User: The target is a Transcription regulator PadR N-terminal domain-containing protein: MKESQLLKGVLEGCVLEIISKKAIYGYELIQSLKEMGFDKIVAGTIYPLLQKLEKQGIIYGEMRPSPDGPDRKYFSLSDAGKERLGEFWDQWQELVTKVERIKKEGKEW
The starting binder is a nanobody, numbered sequentially along its chain: QVQLVESGGGLVQAEGSLRLSCLVSGDLFATKSVGWYRQAPGKQREFVARISWFGQALYADSVRGRFTISKDNSKKTLYLQMGSLQPEDTAVYYCRLGADSSYWGQGTQVTVSS

In silico complex, binder last:
């Protein structure tokens, strides 16, 4: 399994976590992900995800002045987005616990 | 079995404060997120605040800056400190353990008079 396939299920949660800390526009979000070690993340992955989340009402966008150029669309979590992020962290903890349990308790079968 | 018991509700005047508590039985309190929801008459139940198992708190926009969620793992108790209360905060407040869980409390009534 390639790293990108393993990350597919968790990328949304990571994006929501970064947005939860402050309002952020798409390029800044991509840079934040790269700084956390997701160095293969590209705009072609992130922008469709942001569009989907906005359509679902999980995040909302707002045009704001940018210090470095034209106005940019900044994203923030909606109340539904905050709930989705909480659900993600619970689901993540459960998954990690189950996977680590198999690793520790698994034997040759 | 997991049981959640809310307390601390009551009648308070606008701009007043209340502190809600939720006592959680069982072993899951420290390992799952816990949160508060509320339901006003004729409205759907809505998110108020949630604190993750690792201590991250998130608040509905309508209560951010006025409410503070906290928990004490040793006492298995979730708290909601509510300040600057307004009549729009009138609702039954419910404690919830986990996501998409059947673990809900019975609710406690908060009534804010003008």
């Amino acid at each position: 399994m390639k790293e990108s396939q393993l990350l597919k299920g968790v990328l949304e949660g990571c994006v929501l976590e970064i947005i939860s800390k402050k309002a952020i526009y798409g390029y800044e979000l991509i840079q934040s992900l790269k700084e956390m070690g997701f160095d293969k993340i590209v705009a072609g992955t992130i922008y469709p995800l942001l569009q989907k989340l906005e359509k679902q009402g999980i995040i909302y966008g707002e045009m704001r002045p940018s210090p470095d150029g034209p106005d940019r669309k900044y994203f923030s979590l909606s109340d539904a987005g905050k709930e989705r992020l909480g659900e993600f962290w619970d689901q993540w903890q459960e998954l990690v616990t189950k996977v680590e349990r198999i690793k520790k308790e698994g034997k040759e079968w | 079995q997991v049981q959640l018991v809310e307390s601390g509700g009551g009648l308070v005047q606008a701009e007043g404060s209340l502190r809600l508590s939720c006592l959680v039985s069982g072993d899951l309190f420290a390992t799952k997120s816990v949160g508060w929801y509320r339901q006003a008459p004729g409205k759907q139940r809505e998110f108020v605040a949630r604190i993750s198992w690792f201590g991250q708190a998130l608040y509905a926009d309508s209560v951010r800056g006025r409410f503070t969620i906290s928990k004490d793992n040793s006492k298995k108790t979730l708290y909601l400190q509510m300040g600057s209360l307004q009549p729009e905060d009138t609702a039954v407040y419910y404690c919830r353990l986990g996501a998409d869980s059947s673990y809900w409390g019975q609710g406690t009534q908060v009534t804010v008079s003008s």
Where is the site?

Model: It is mostly helical, covering target E17, S20, K21 and much of the stretch from D79 to Q93, plus Y60 on a strand. All structures and effects here come from comparing computed models, and none is measured. Each design is judged against the incumbent, the best so far.

User: Binder S33, in CDR1, hydrogen-bonds to target D90 through both backbone and side chain. How does S33Y affect binding?

Model: Very negatively, by prediction. No reliable complex emerges, perhaps because the ring cannot fit where serine meets the carboxylate.

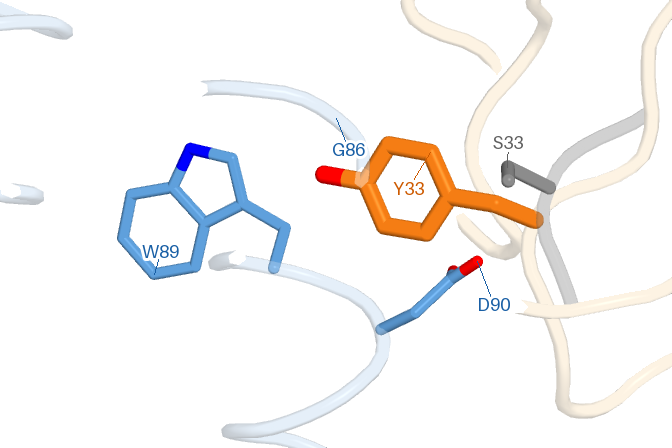
S33Y is shown with target G86, W89 and D90, the old side chain gray, the new one orange and the target's residues blue. These views use one predicted model apiece and draw its polar contacts as dashes; the text goes by what most predictions agree on, which may be fewer bonds.

User: F54, in CDR2, rests against target W89. Is F54Y deleterious?

Model: Yes, it is predicted to be severely so. The model finds no convincing pose, suggesting that this spot accommodates a polar hydroxyl poorly.

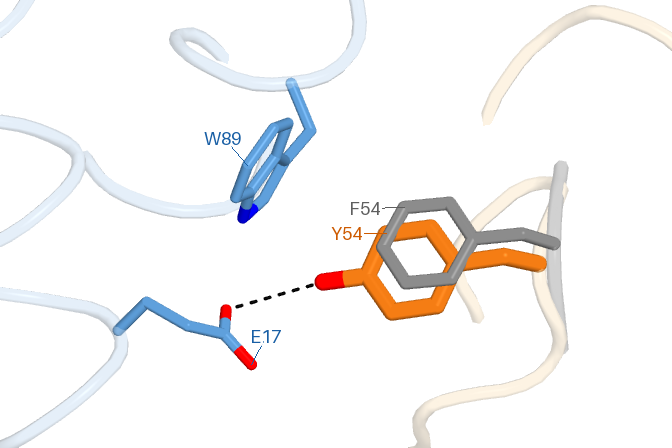
F54Y is shown with target E17 and W89.

User: Neighboring W53 hydrogen-bonds to the backbone of target W89 and lies against Q93. Say whether W53Y raises binding.

Model: It does in the model, so this becomes the incumbent. Y53 gives up the backbone bond but packs against W89 and Q93 and hydrogen-bonds to Q93. The smaller ring may nestle better along the helix.

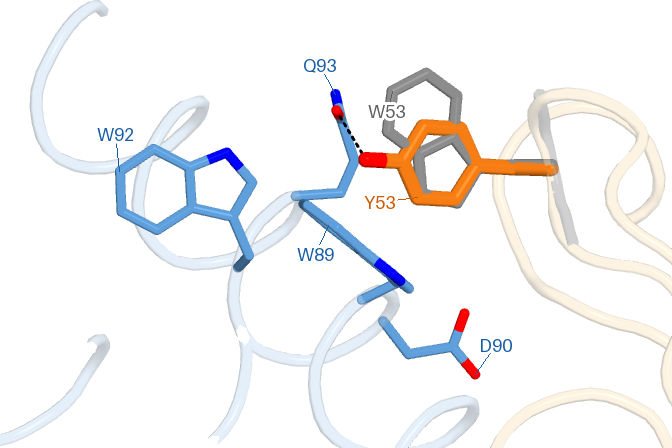
W53Y is shown with target W89, D90, W92 and Q93.

User: D100, in CDR3, now touches and hydrogen-bonds to target Q91. What happens with D100S?

Model: Predicted binding stays about level, so D100 remains. Serine only grazes target E87 and Q91, implying that the lost bond contributes little overall.

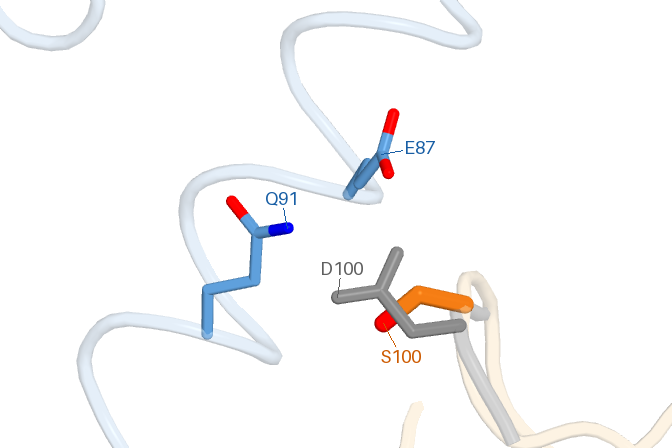
D100S is shown with target E87 and Q91.

User: Y53 contacts target W89 and Q93, with a hydrogen bond to the latter. I'm curious whether Y53F holds the target more firmly than the incumbent does.

Model: No, less firmly, as modelled. The ring keeps its packing, but the hydrogen bond goes, as does binder L58's contact with target L85. The hydroxyl appears useful here.

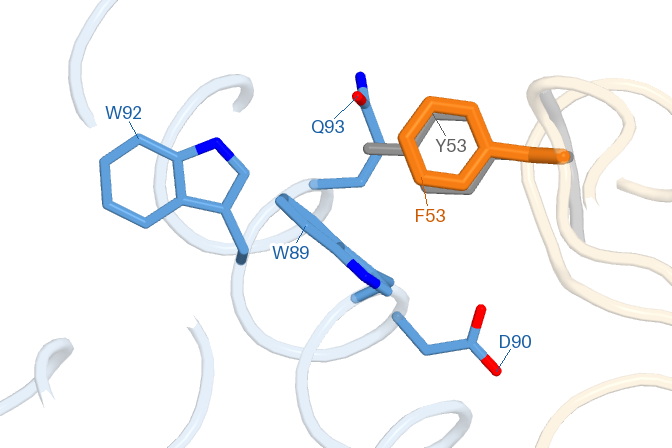
Y53F is shown with target W89, D90, W92 and Q93.

User: How is binding affected if that same tyrosine becomes arginine, Y53R?

Model: The predicted effect is strongly negative, with no dependable pose. Arginine can donate hydrogen bonds, but a flexible, charged chain probably cannot replace the ring against target W89.

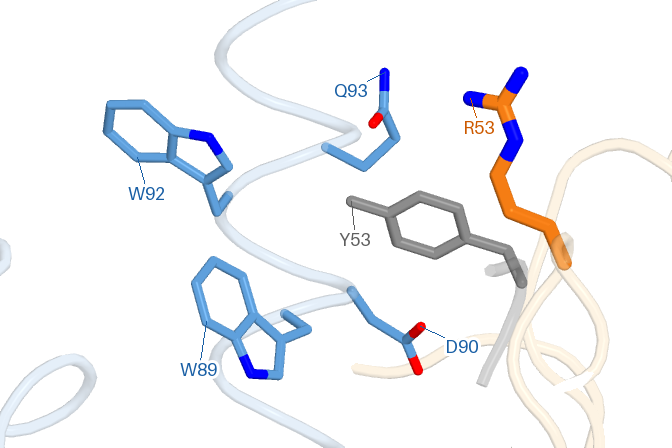
Y53R is shown with target W89, D90, W92 and Q93.

User: T31, in CDR1, just brushes target Q93. Is T31V deleterious?

Model: No, it is computed to be roughly neutral, and T31 stays. The similarly shaped valine is equally peripheral. Binder D100 loses touch with target Q91, again at little apparent cost.

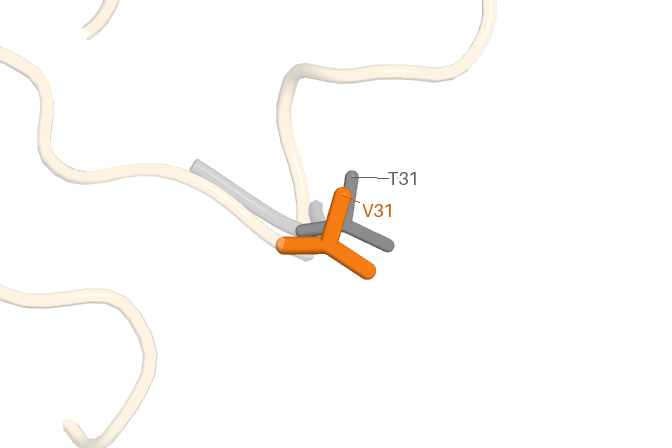
T31V is shown, with no target residue near enough to draw.

User: Back at F54, which leans on target W89, say whether F54Q raises binding.

Model: It doesn't; predicted binding falls sharply, and the placement becomes uncertain. Together with the tyrosine result, this suggests a preference for a wholly nonpolar side chain.

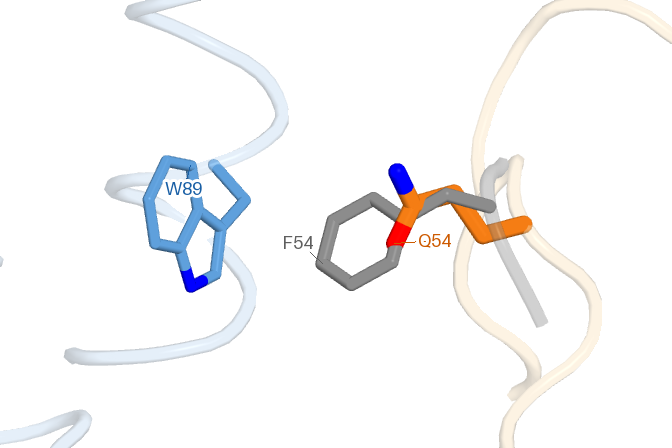
F54Q is shown with target W89.

User: A99, in CDR3, sits against target E87 and D90. What happens when the binder carries A99K?

Model: Binding probably deteriorates, the model says. Lysine forms a salt bridge with target E83 and still touches E87, but the packing on D90 goes, along with binder D100's contacts with Q91. The extra length may cost more than the charge pairing returns.

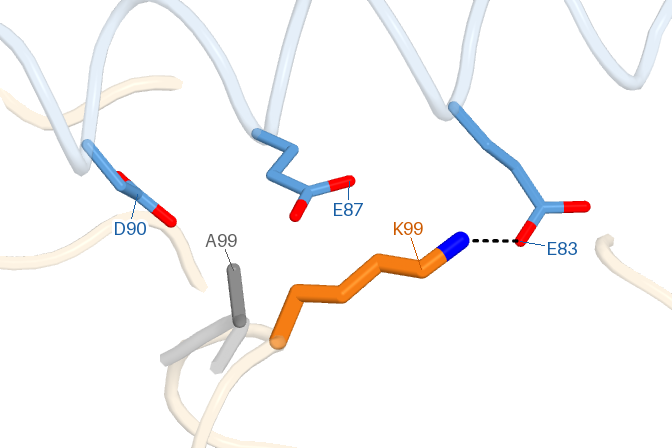
A99K is shown with target E83, E87 and D90.

User: Y59, in CDR2, hydrogen-bonds through its backbone to target K82. Does Y59E leave the target more firmly bound?

Model: No, about as firmly by prediction, so Y59 is kept. The bond survives, presumably because it needs no particular side chain. Elsewhere, binder D100 gains contact with target E87, while L58 and A99 lose their packing on target L85 and D90, respectively.

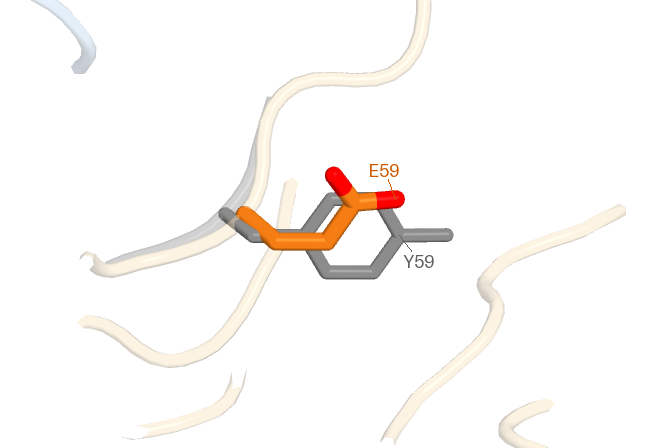
Y59E is shown, with no target residue close enough to include.

User: Returning to A99, against target E87 and D90, how does A99R affect binding?

Model: Very negatively in the prediction. Arginine lies along target E87 and Q91 and forms a salt bridge with E94, while binder D100 loses Q91. As with lysine, a new ion pair seems not to compensate for bulk in a close-fitting spot.

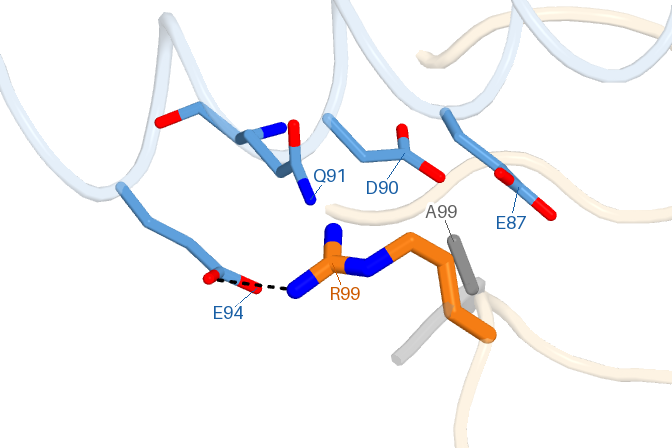
A99R is shown with target E87, D90, Q91 and E94.

User: Is S33A, at the serine hydrogen-bonded to target D90, deleterious?

Model: Yes, the computed loss is large, and no credible pose remains. Alanine removes only the hydroxyl, so smallness alone looks insufficient: the side-chain bond to D90 probably matters.

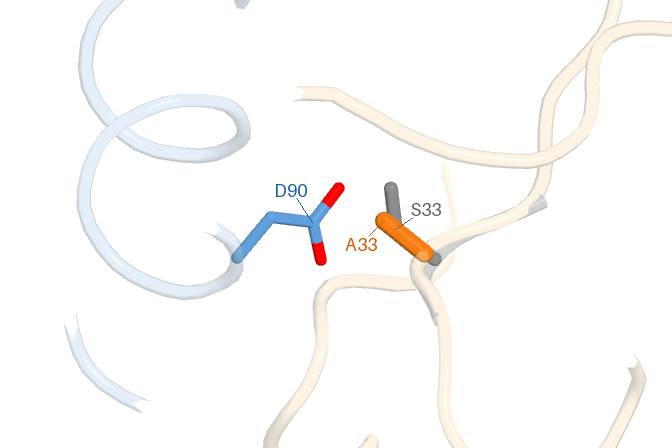
S33A is laid onto the earlier design's pose, with target D90.

User: Say whether Y53M, replacing the ring against target W89 and Q93, raises binding.

Model: It doesn't; it greatly lowers predicted binding and leaves the pose unresolved. Only aromatic residues have given a confident complex here, so a flat ring seems to matter beyond hydrophobicity.

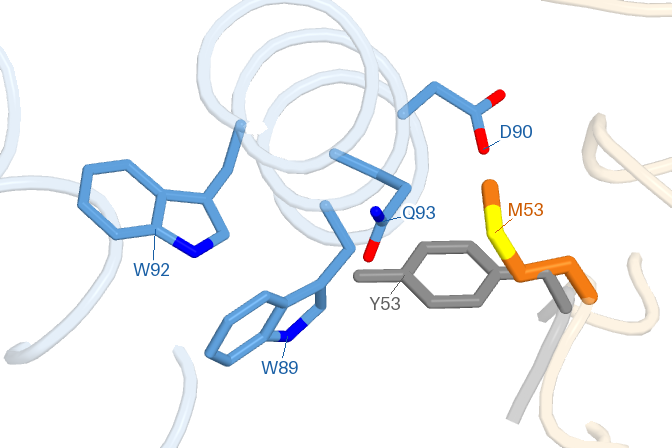
Y53M is shown with target W89, D90, W92 and Q93.

User: G98, in CDR3, makes only glancing contact with target D90. What happens with G98Y?

Model: Modelled binding deteriorates. Tyrosine hardly reaches D90 either. Binder R50 gains a hydrogen bond to the backbone of target G86, but S33 loses its backbone bond to D90 and A99 its packing on E87 and D90. The added bulk may displace the loops.

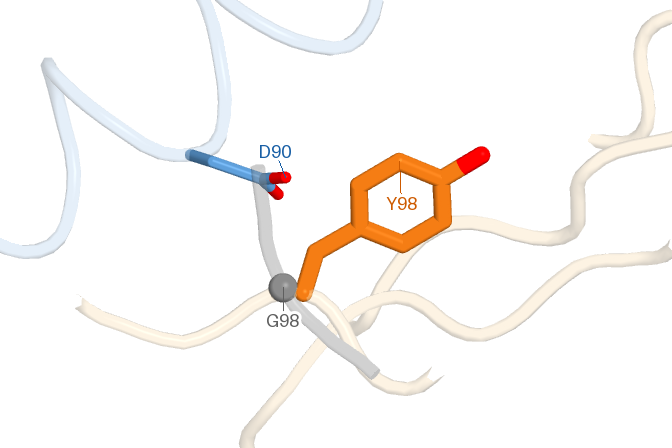
G98Y is shown with target D90.

User: I'd like to know whether G98R, at that glycine near target D90, gives a firmer hold.

Model: No, a far weaker one is predicted, without a trustworthy pose. Despite the acidic surface nearby, the loop may need glycine's small size or backbone freedom.

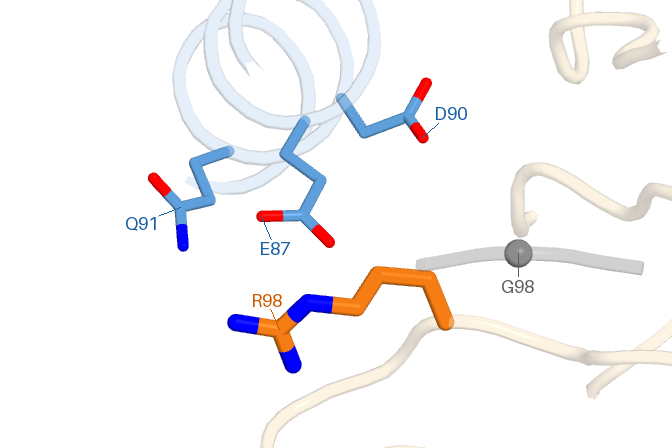
G98R is shown with target E87, D90 and Q91.

User: Q56, in CDR2, hydrogen-bonds to target E17. How does Q56H affect binding?

Model: Positively, by prediction, and it joins W53Y in the incumbent. Histidine keeps the E17 bond, while binder A99 loses its packing on target D90. The contacts don't explain the gain, though a stiffer side chain might present the bond better.

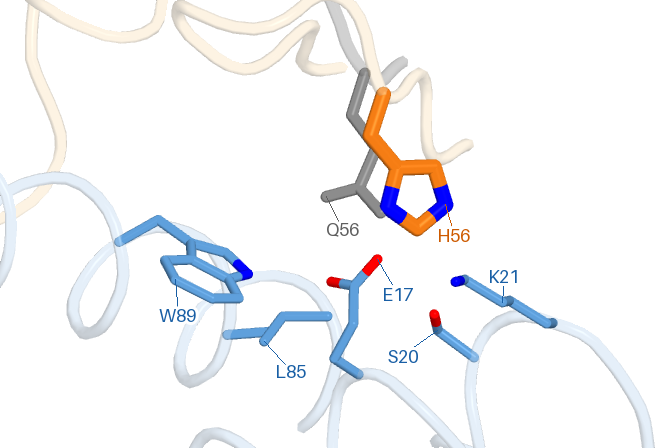
Q56H is shown with target E17, S20, K21, L85 and W89.

User: R50, in CDR2, began with a salt bridge to target D90 but now merely skims G86. Is R50L deleterious?

Model: No, it is predicted to be advantageous and is carried forward. Leucine packs against G86. Glycine leaves an exposed patch of helix, which a compact nonpolar group plausibly covers better than an unpaired charge does.

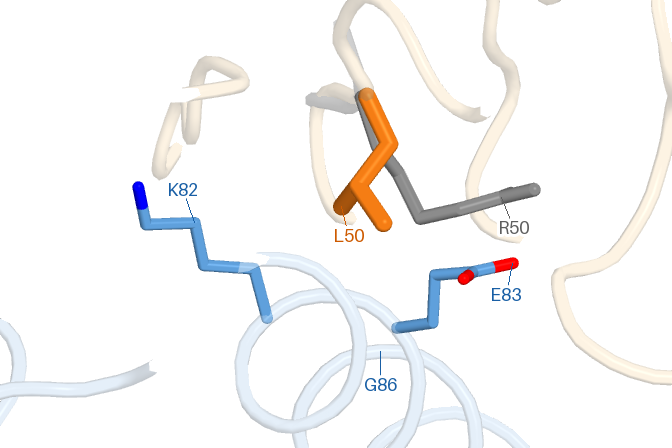
R50L is shown with target K82, E83 and G86.

User: Y59 still bonds to target K82 through its backbone. Say whether Y59V raises binding.

Model: It doesn't; computed binding is essentially flat, and the incumbent stands. The bond persists, again suggesting that the side chain matters little. Binder L58 loses contact with target L85, and D100 leaves target E87 and approaches the like-charged E94.

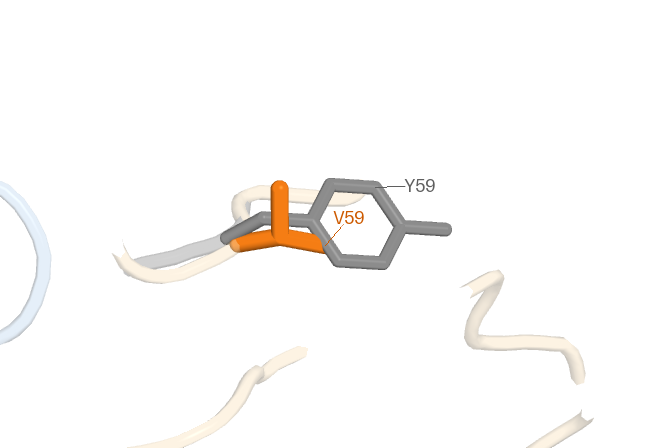
Y59V is shown, with no target residue within drawing range.

User: Which design is best overall?

Model: R50L+W53Y+Q56H, with a confidently modelled interface and far better predicted binding than the start: QVQLVESGGGLVQAEGSLRLSCLVSGDLFATKSVGWYRQAPGKQREFVALISYFGHALYADSVRGRFTISKDNSKKTLYLQMGSLQPEDTAVYYCRLGADSSYWGQGTQVTVSS

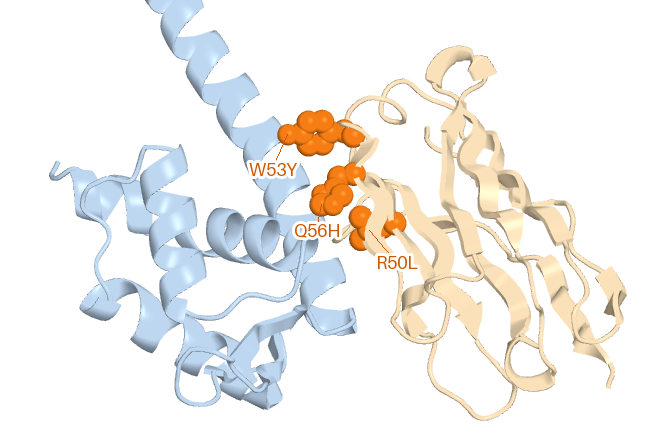
The whole final complex has the target pale blue, the binder pale orange and the side chains that differ from the start as orange spheres.

User: What does this target want from a binder?

Model: The predictions favor a close fit along the helix bearing target G86, W89 and D90. On the binder, that means a small hydrogen-bonding serine at 33 for D90, a nonpolar phenylalanine at 54 against W89, and an aromatic at 53 against W89 and Q93. Tyrosine does best at 53, although its hydrogen bond to Q93 is absent from the final model. Leucine at 50 covers G86, and histidine at 56 bonds to target E17 and, in the final model, also touches K21.

Binder Y37, F47, L58 and D61 extend the interface across target D79, K82, E83 and L85, but no mutation tests their importance. Binder positions 31, 59 and 100 tolerate the substitutions tried.

The predictions argue against removing or enlarging S33's hydroxyl-bearing side chain, adding polarity at 54, losing the ring at 53, or putting large residues at 98 and 99, even positively charged ones that could pair with the target's acidic surface.